Biochemist: An arginine juts from a strand of our target, the lineage-specific thermal regulator protein, beside a helical surface rich in alanine and glutamate.

The target sequence is MTPSQMLKGVLEGCVLALIGRGETYGYELVGALAACGLPGIAEGTLYPLLMRLEKKGFIASVYRESEVGPRRKYYRITEAGAEEVASFAEEFANLSIVVERALGASQADASNAPEAPGVNDRSEMEGHHA

The starting 93-residue minibinder is MIKRMSLKLFREGKTLYADAEIETPEGKIKAKNIAIVYRKEKNKIVVFIPYGILWIERRPLKNGRAVQEVNFQGKRYRVEITKDRIDLELLED

Modelled complex:
């Protein structure tokens, strides 16, 4: 099964962010996506995405010897990729606010505003643009 | 939860990377080639770590280091930056 159109719009940014946390390989990425709440993203879905990220210059690949198996193709993020993740994070945070307001104006009144502080609470107070 | 994290910085080409040792209540974790990016227009250092993205104000080094406090995922950390390391330590209230 392919992901929904909404997920397709953000999956590239999510994968890139996961690679930015440290170099990794395709099978490990499947596990990392599942841990983020996206189980069932198959390697067949990831491979074209990884090729696209590499062609854009956002990741680079190397072969490394594995202590437990055959050599693997590892991916690590480039400076351009890291800049792209930072932009994606800011853009998604803004989009999330927009979507919540649209949905909250019709339904969120019963649930009230979220109380949990986010990672970026202090950063936003330091004058970041929305 | 991160109790302590030590980032050893190195440059490869134009990209600044770090190899990290991260202490958690469950044990130590290692990560290789974490990207470190300076966003000039925001004067922020961006660090991608296993638990998310850490945004640190870039400050001039004084006596070889810069120290600040950051809030990350609801917890307070002391961050110390030198020319070749970034270190985080959980601050307990």
């Amino acid at each position: 099964m392919t992901p929904s159109q909404m997920l397709k719009g953000v999956l590239e940014g999510c994968v890139l962010a996961l690679i930015g946390r440290g170099e990794t390989y395709g099978y490990e990425l499947v596990g990392a996506l599942a841990a983020c709440g996206l189980p069932g993203i198959a390697e067949g879905t990831l491979y074209p995405l990884l090729m696209r990220l590499e062609k854009k210059g956002f990741i680079a690949s190397v072969y490394r010897e594995s202590e437990v198996g055959p050599r693997r193709k590892y991916y690590r993020i480039t400076e351009a990729g890291a800049e792209e993740v930072a932009s994606f994070a800011e853009e998604f945070a803004n989009l999330s606010i927009v979507v919540e307001r649209a949905l909250g104006a019709s339904q969120a009144d019963a649930s009230n505003a979220p109380e949990a502080p986010g990672v970026n609470d202090r950063s936003e107070m330091e004058g970041h643009h929305a | 939860m991160i109790k302590r994290m030590s980032l050893k910085l190195f440059r490869e080409g134009k990209t600044l990377y770090a190899d990290a040792e991260i202490e958690t209540p469950e044990g130590k974790i290692k990560a290789k080639n974490i990207a470190i990016v300076y966003r000039k227009e925001k004067n922020k250092i961006v660090v991608f770590i296993p638990y998310g993205i850490l945004w640190i104000e870039r400050r001039p080094l004084k006596n070889g280091r810069a120290v600040q406090e950051v809030n990350f995922q609801g917890k307070r950390y002391r961050v110390e930056i030198t020319k070749d390391r970034i270190d985080l330590e959980l601050l307990e209230d």

How do they meet?

Structural biologist: That arginine, Arg76, forms a salt bridge with binder Glu12 and lies against binder Tyr17, while other binder strands cover the target helix around Ala82. The structures are computed, so every binding effect here is a prediction rather than a measurement.

Biochemist: Does the F48I design hold on to the target more tightly?

Structural biologist: Yes, in the prediction. On binder strand 4, isoleucine keeps phenylalanine's contacts with target Gly20, Ala82 and Val85 and adds Arg21, which binder Pro50 now also rests against. The smaller hydrophobic group may fit more snugly. This becomes the parent sequence.

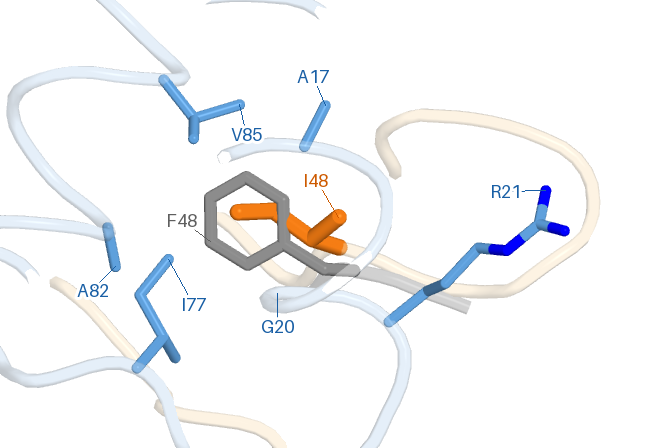
F48I near target Gly20, Arg21, Ala82 and Val85, with the old side chain gray, the new orange and target residues blue. Throughout, dashed lines are the polar contacts of just the one model drawn; some don't hold up in repeat predictions, and the text doesn't count them.

Biochemist: Should I expect A31M to boost binding?

Structural biologist: No, expect a decline. On strand 3, alanine grazes target Arg21 and Gly22, and methionine only Arg21. The binder shifts, and its Lys32 loses a backbone hydrogen bond and packing with target Glu23, perhaps the cost of accommodating more bulk. Alanine stays.

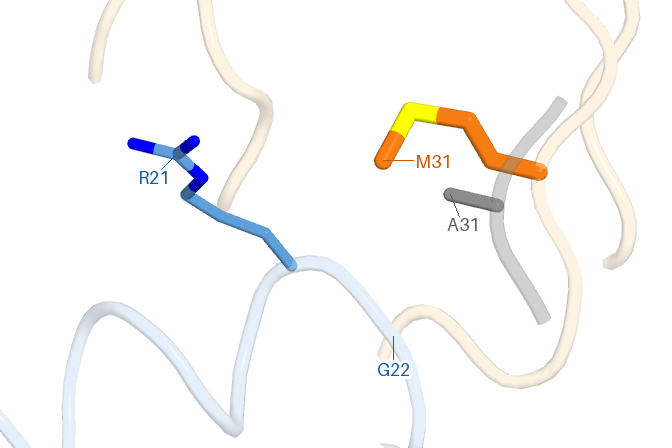
A31M beside target Arg21 and Gly22.

Biochemist: If R58A were the only difference from the parent sequence, would binding remain the same?

Structural biologist: Yes, predicted binding is about the same. Neither residue at this loop position makes lasting contact with the target, and the mutation is dropped.

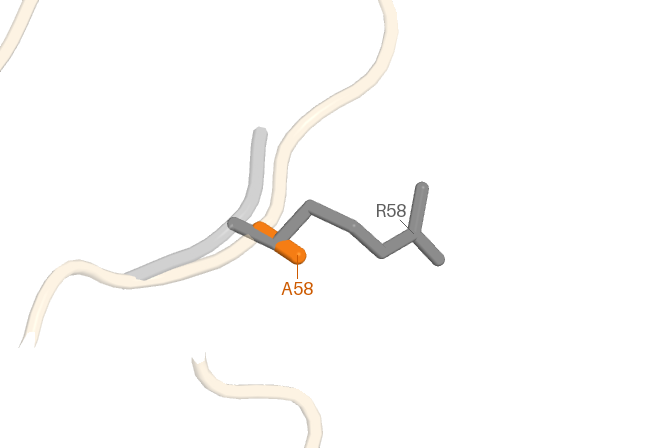
R58A, with no target residue close enough to draw.

Biochemist: Assuming the design with T15S and I53L were built, would it beat the parent sequence at binding?

Structural biologist: Most likely, the predictions say. Serine on strand 2 adds a hydrogen bond to target Glu79. Leucine on strand 5 settles against target Val85 and Ala86, whereas isoleucine only brushed Val85 and Ala89. The binder moves, and its Pro50 loses a backbone hydrogen bond to target Arg21. Either mutation could supply the gain, and both carry forward.

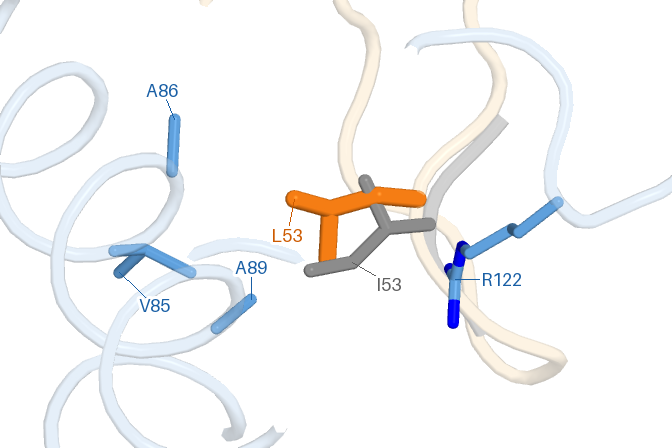
I53L near target Val85, Ala86 and Ala89.

Biochemist: Will the target be bound less tightly after R58A in this new parent sequence?

Structural biologist: No, about equally tightly, as modeled. The position still has no stable partner on the target, so arginine remains.

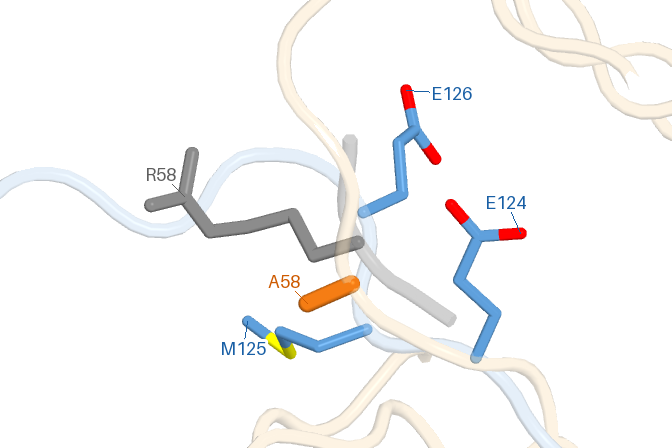
R58A with target Glu124, Met125 and Glu126.

Biochemist: Does the N33A design grip more tightly?

Structural biologist: Seemingly not; its predicted grip loosens. Alanine on strand 3 still touches target Arg76 but cannot make asparagine's hydrogen bond to target Glu23. As the binder repositions, its Ser15 loses the hydrogen bond to target Glu79, and its Arg39 the salt bridge to target Glu83. The parent sequence stands.

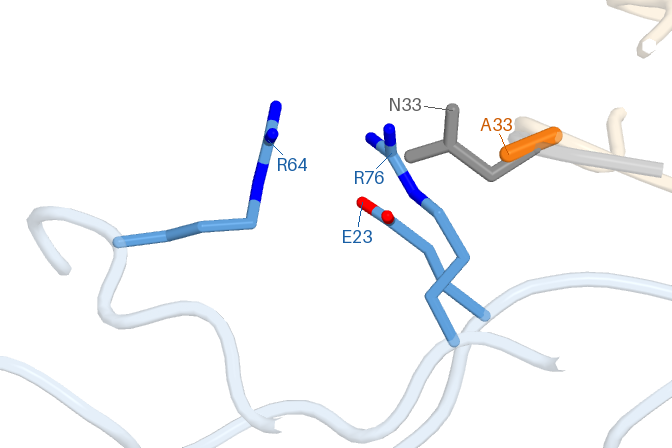
N33A near target Glu23, Arg64 and Arg76.

Biochemist: Should I expect Q73M with G74W to strengthen binding?

Structural biologist: No, expect it to weaken. Neither loop position engages the target before or after. The pose changes, with binder Tyr17 trading contact with target Arg76 for a hydrogen bond to the target's Glu79 backbone. The effect seems indirect, and neither mutation is kept.

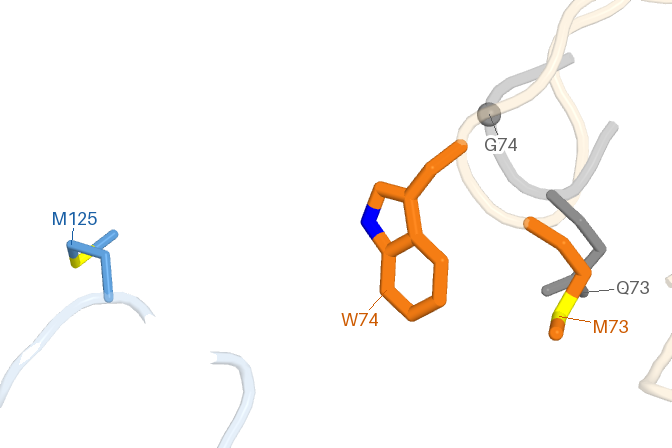
Q73M and G74W with target Met125.

Biochemist: If R39L were the only change, would binding stay the same?

Structural biologist: No, it is predicted to increase. Arginine on strand 3 forms salt bridges with target Glu83 and Glu90, while leucine merely skims target Glu83 and Ala86 in a shifted pose. The contacts don't explain the gain, although exposed salt bridges often contribute little because water competes for the charges. Leucine joins the parent sequence.

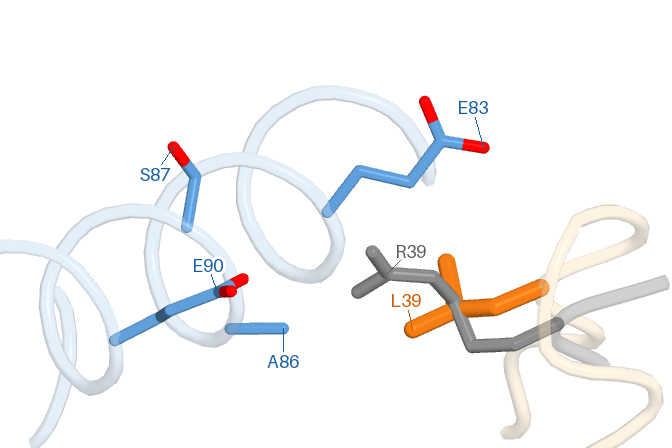
R39L near target Glu83, Ala86 and Glu90.

Biochemist: If a design combining N33A and A35G were built, would it outdo the parent sequence?

Structural biologist: Most likely, yes; computed binding improves. On strand 3, Ala33 gives up the hydrogen bond to target Glu23 but lies against it and Arg76. Binder Ala35 only grazed target Ile77, Thr78 and Ala82, whereas glycine makes a backbone-to-backbone hydrogen bond with target Gly20. Removing the methyl may let the chains approach.

In the adjusted pose, binder Val46 meets target Ala86, and binder Ser15 rests on target Thr78 and moves its hydrogen bond to Glu79's backbone. N33A alone fared worse, which hints at glycine, but that was in another parent sequence. Both carry forward.

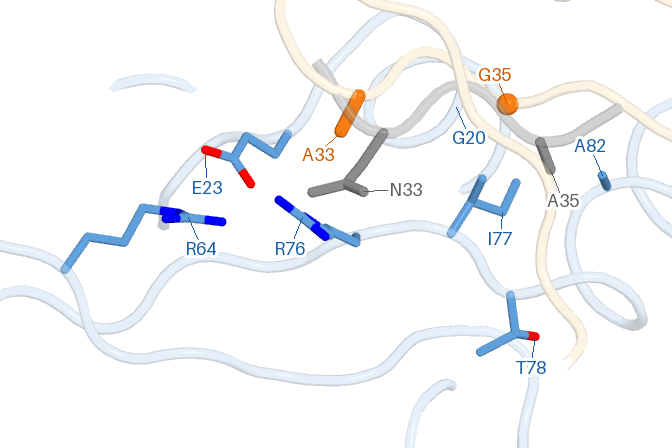
N33A and A35G near target Gly20, Glu23, Arg76 and Ile77.

Biochemist: Will the target be held less tightly after E12Y and A31Y?

Structural biologist: Yes, less tightly, by prediction. Tyr12 on binder strand 1 replaces the salt bridge to target Arg76 with a glancing touch, while binder position 31 still only brushes target Arg21. The lost charge pair is a plausible cause, but it isn't isolated. Both are dropped.

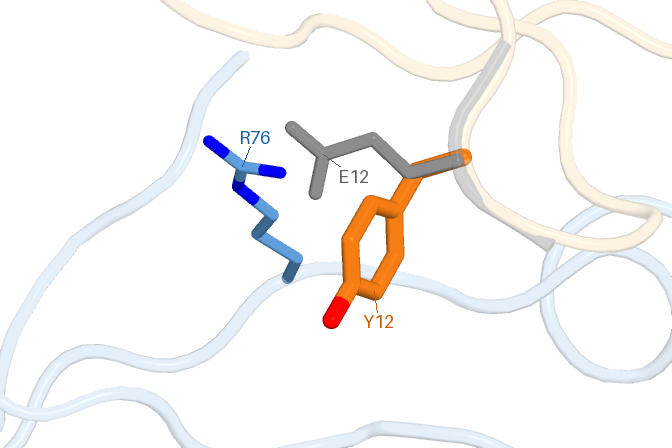
E12Y beside target Arg76.

Biochemist: Does the design with V37I and K42R hold on more tightly?

Structural biologist: Seemingly not; its modeled grip loosens greatly. Position 37 on strand 3 still contacts target Ala82 and Glu83, and loop position 42 keeps its salt bridge with target Glu90. But the binder shifts, taking its Val46 off target Ala86 and its Trp55 off target Ala86 and Glu90. Neither mutation stays.

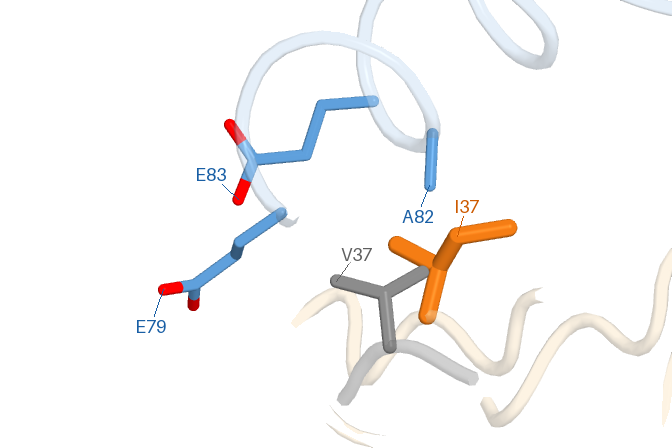
V37I near target Glu79, Ala82 and Glu83.

Biochemist: Should I expect a boost from V37L?

Structural biologist: No, expect a steep decline. Leucine keeps valine's contacts with target Ala82 and Glu83, yet binder Val46 and Trp55 leave target Ala86, and binder Lys42 loses target Glu90. The extra carbon may wedge the sheet away from the helix. Valine remains.

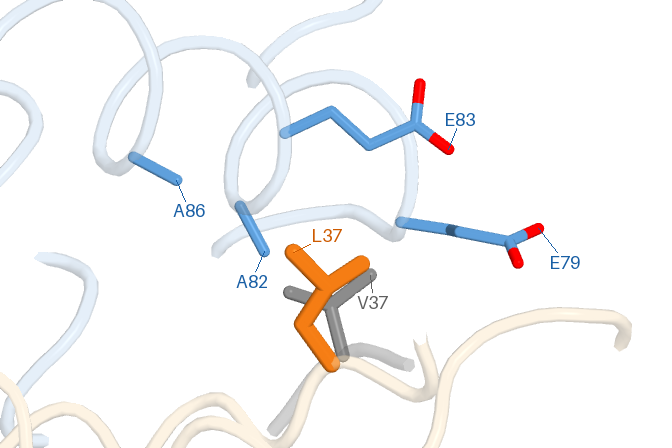
V37L near target Ala82, Glu83 and Ala86.

Biochemist: If K44Q and L53V were the only differences, would binding be unchanged?

Structural biologist: Yes, roughly, as computed. On strand 4, glutamine loses lysine's faint touch on target Arg122. Valine only skims target Val85, where leucine sat against Val85 and Ala86. Thinner packing seems tolerable in this pair, but the parent sequence stays.

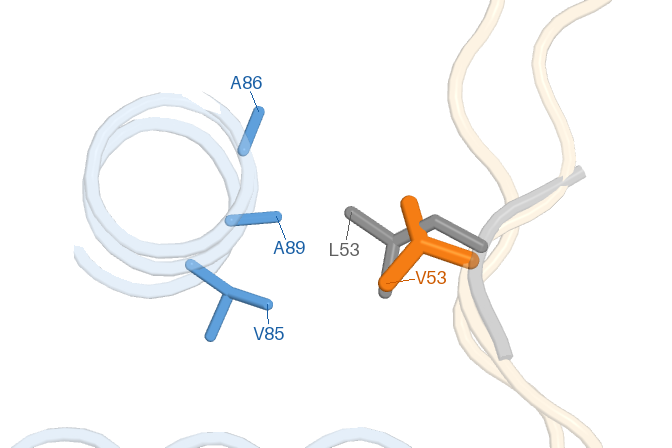
L53V near target Val85, Ala86 and Ala89.

Biochemist: Will the target be bound less tightly after S15L?

Structural biologist: Yes, far less tightly in the prediction. Serine nestles against target Thr78 and hydrogen-bonds to the target's Glu79 backbone. Leucine has no hydroxyl and keeps neither contact, suggesting this spot suits a small polar residue. Serine is retained.

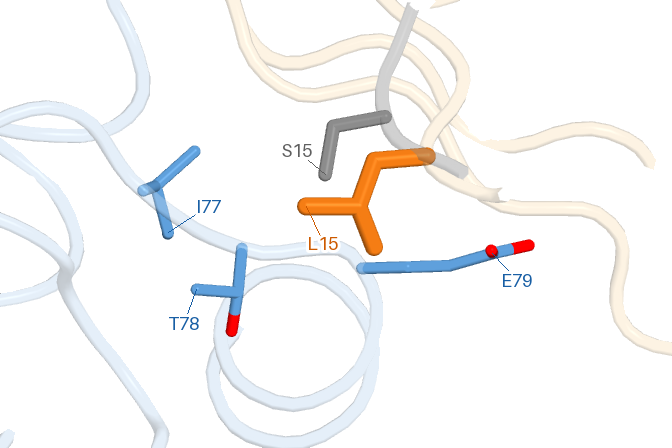
S15L near target Ile77, Thr78 and Glu79.

Biochemist: And is the hold any weaker with V37I alone?

Structural biologist: Yes, it is predicted to be much weaker. Contacts with target Ala82 and Glu83 persist, but the binder moves, parting its Ser15 from target Thr78 and its Val46 from target Ala86. So isoleucine hurts without K42R and, like leucine, is probably too large. It is discarded.

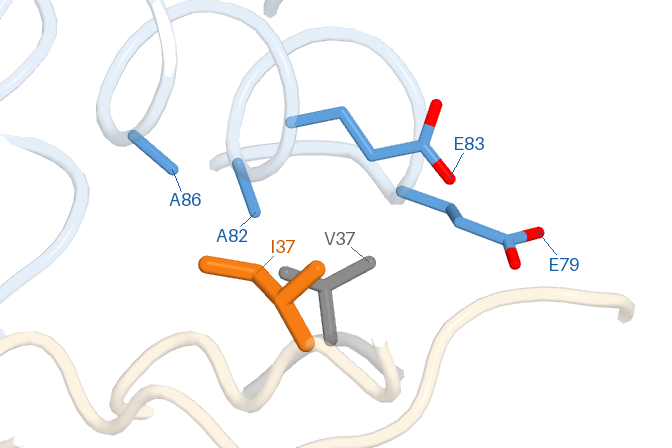
V37I with target Glu79, Ala82, Glu83 and Ala86.

Biochemist: Does the V46I design cling more tightly?

Structural biologist: Seemingly not; its computed grip loosens sharply. Valine on strand 4 sits against target Ala86, which isoleucine hardly touches. In the altered pose, binder Lys32 gains target Arg64, but binder Ser15 and Trp55 lose their packing on target Thr78 and Ala86, respectively. Space again appears limited, and valine stays.

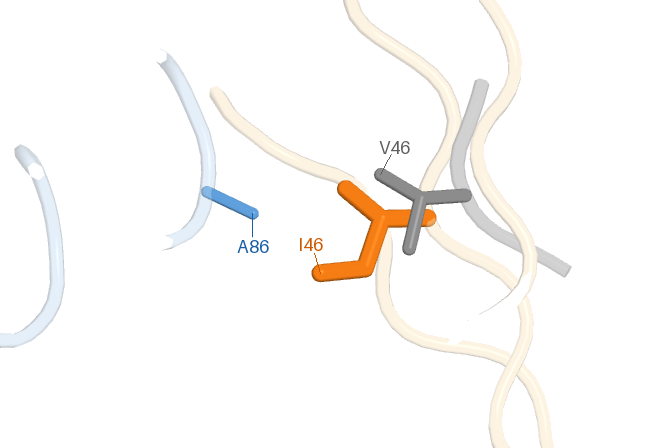
V46I beside target Ala86.

Biochemist: Should I expect F10W to improve binding?

Structural biologist: No, expect little change. Tryptophan on strand 1 leans on target Arg76, which phenylalanine only brushed. Aromatic rings often pair well with arginine, but this added contact brings no evident benefit and isn't adopted.

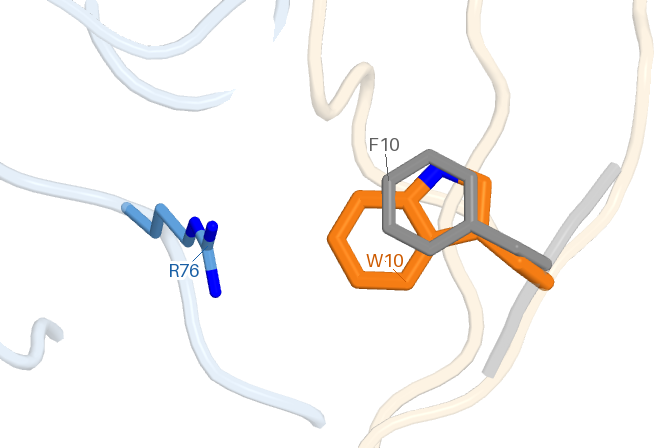
F10W beside target Arg76.

Biochemist: If only V37R and I48S were introduced, would binding remain the same?

Structural biologist: No, it is predicted to fall greatly. The binder cannot be placed reliably, so the new contacts are unknown. Arginine may crowd valine's spot on target Ala82 and Glu83, while serine removes the hydrophobic group that covered target Gly20, Arg21, Ala82 and Val85. Their effects can't be separated, and neither is kept.

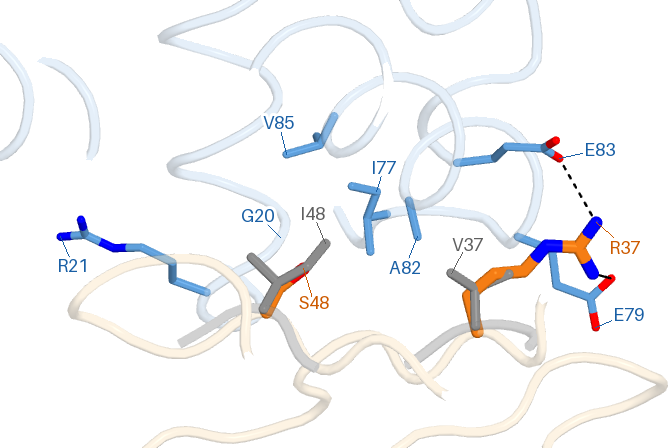
V37R and I48S near target Gly20, Arg21, Ala82, Glu83 and Val85.

Biochemist: Which design comes out best overall?

Structural biologist: The one carrying T15S, N33A, A35G, R39L, F48I and I53L. It is predicted to bind far better than the start, with a confidently modeled interface.

Its sequence is MIKRMSLKLFREGKSLYADAEIETPEGKIKAKAIGIVYLKEKNKIVVIIPYGLLWIERRPLKNGRAVQEVNFQGKRYRVEITKDRIDLELLED

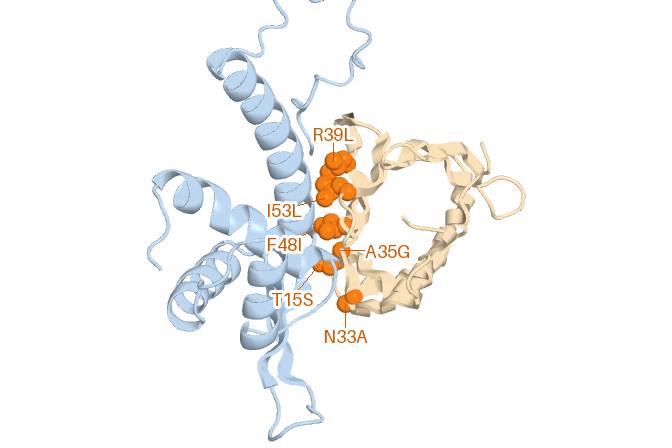
The final complex, with the target pale blue, the binder pale orange and side chains that differ from the start as orange spheres.

Biochemist: What does this target want from a binder?

Structural biologist: The predictions favor a close-fitting sheet with compact hydrophobic side chains: binder Val37 on target Ala82 and Glu83, binder Val46 on target Ala86, and binder Ile48 between target Arg21 and Val85. Binder Leu53 and Trp55 extend that patch, though position 53 seems more forgiving.

Around it, they favor hydrogen bonds to the target's backbone, from binder Ser15 to Glu79, Tyr17 to Ile77, Lys32 to Glu23 and Gly35 to Gly20. Binder Glu12 and Lys42 retain charge pairs with target Arg76 and Glu90, while binder position 39 does better with leucine than with a salt-bridging arginine. Above all, the predictions argue against added bulk at binder positions 15, 37 and 46. At either valine, even one more carbon greatly weakens modeled binding.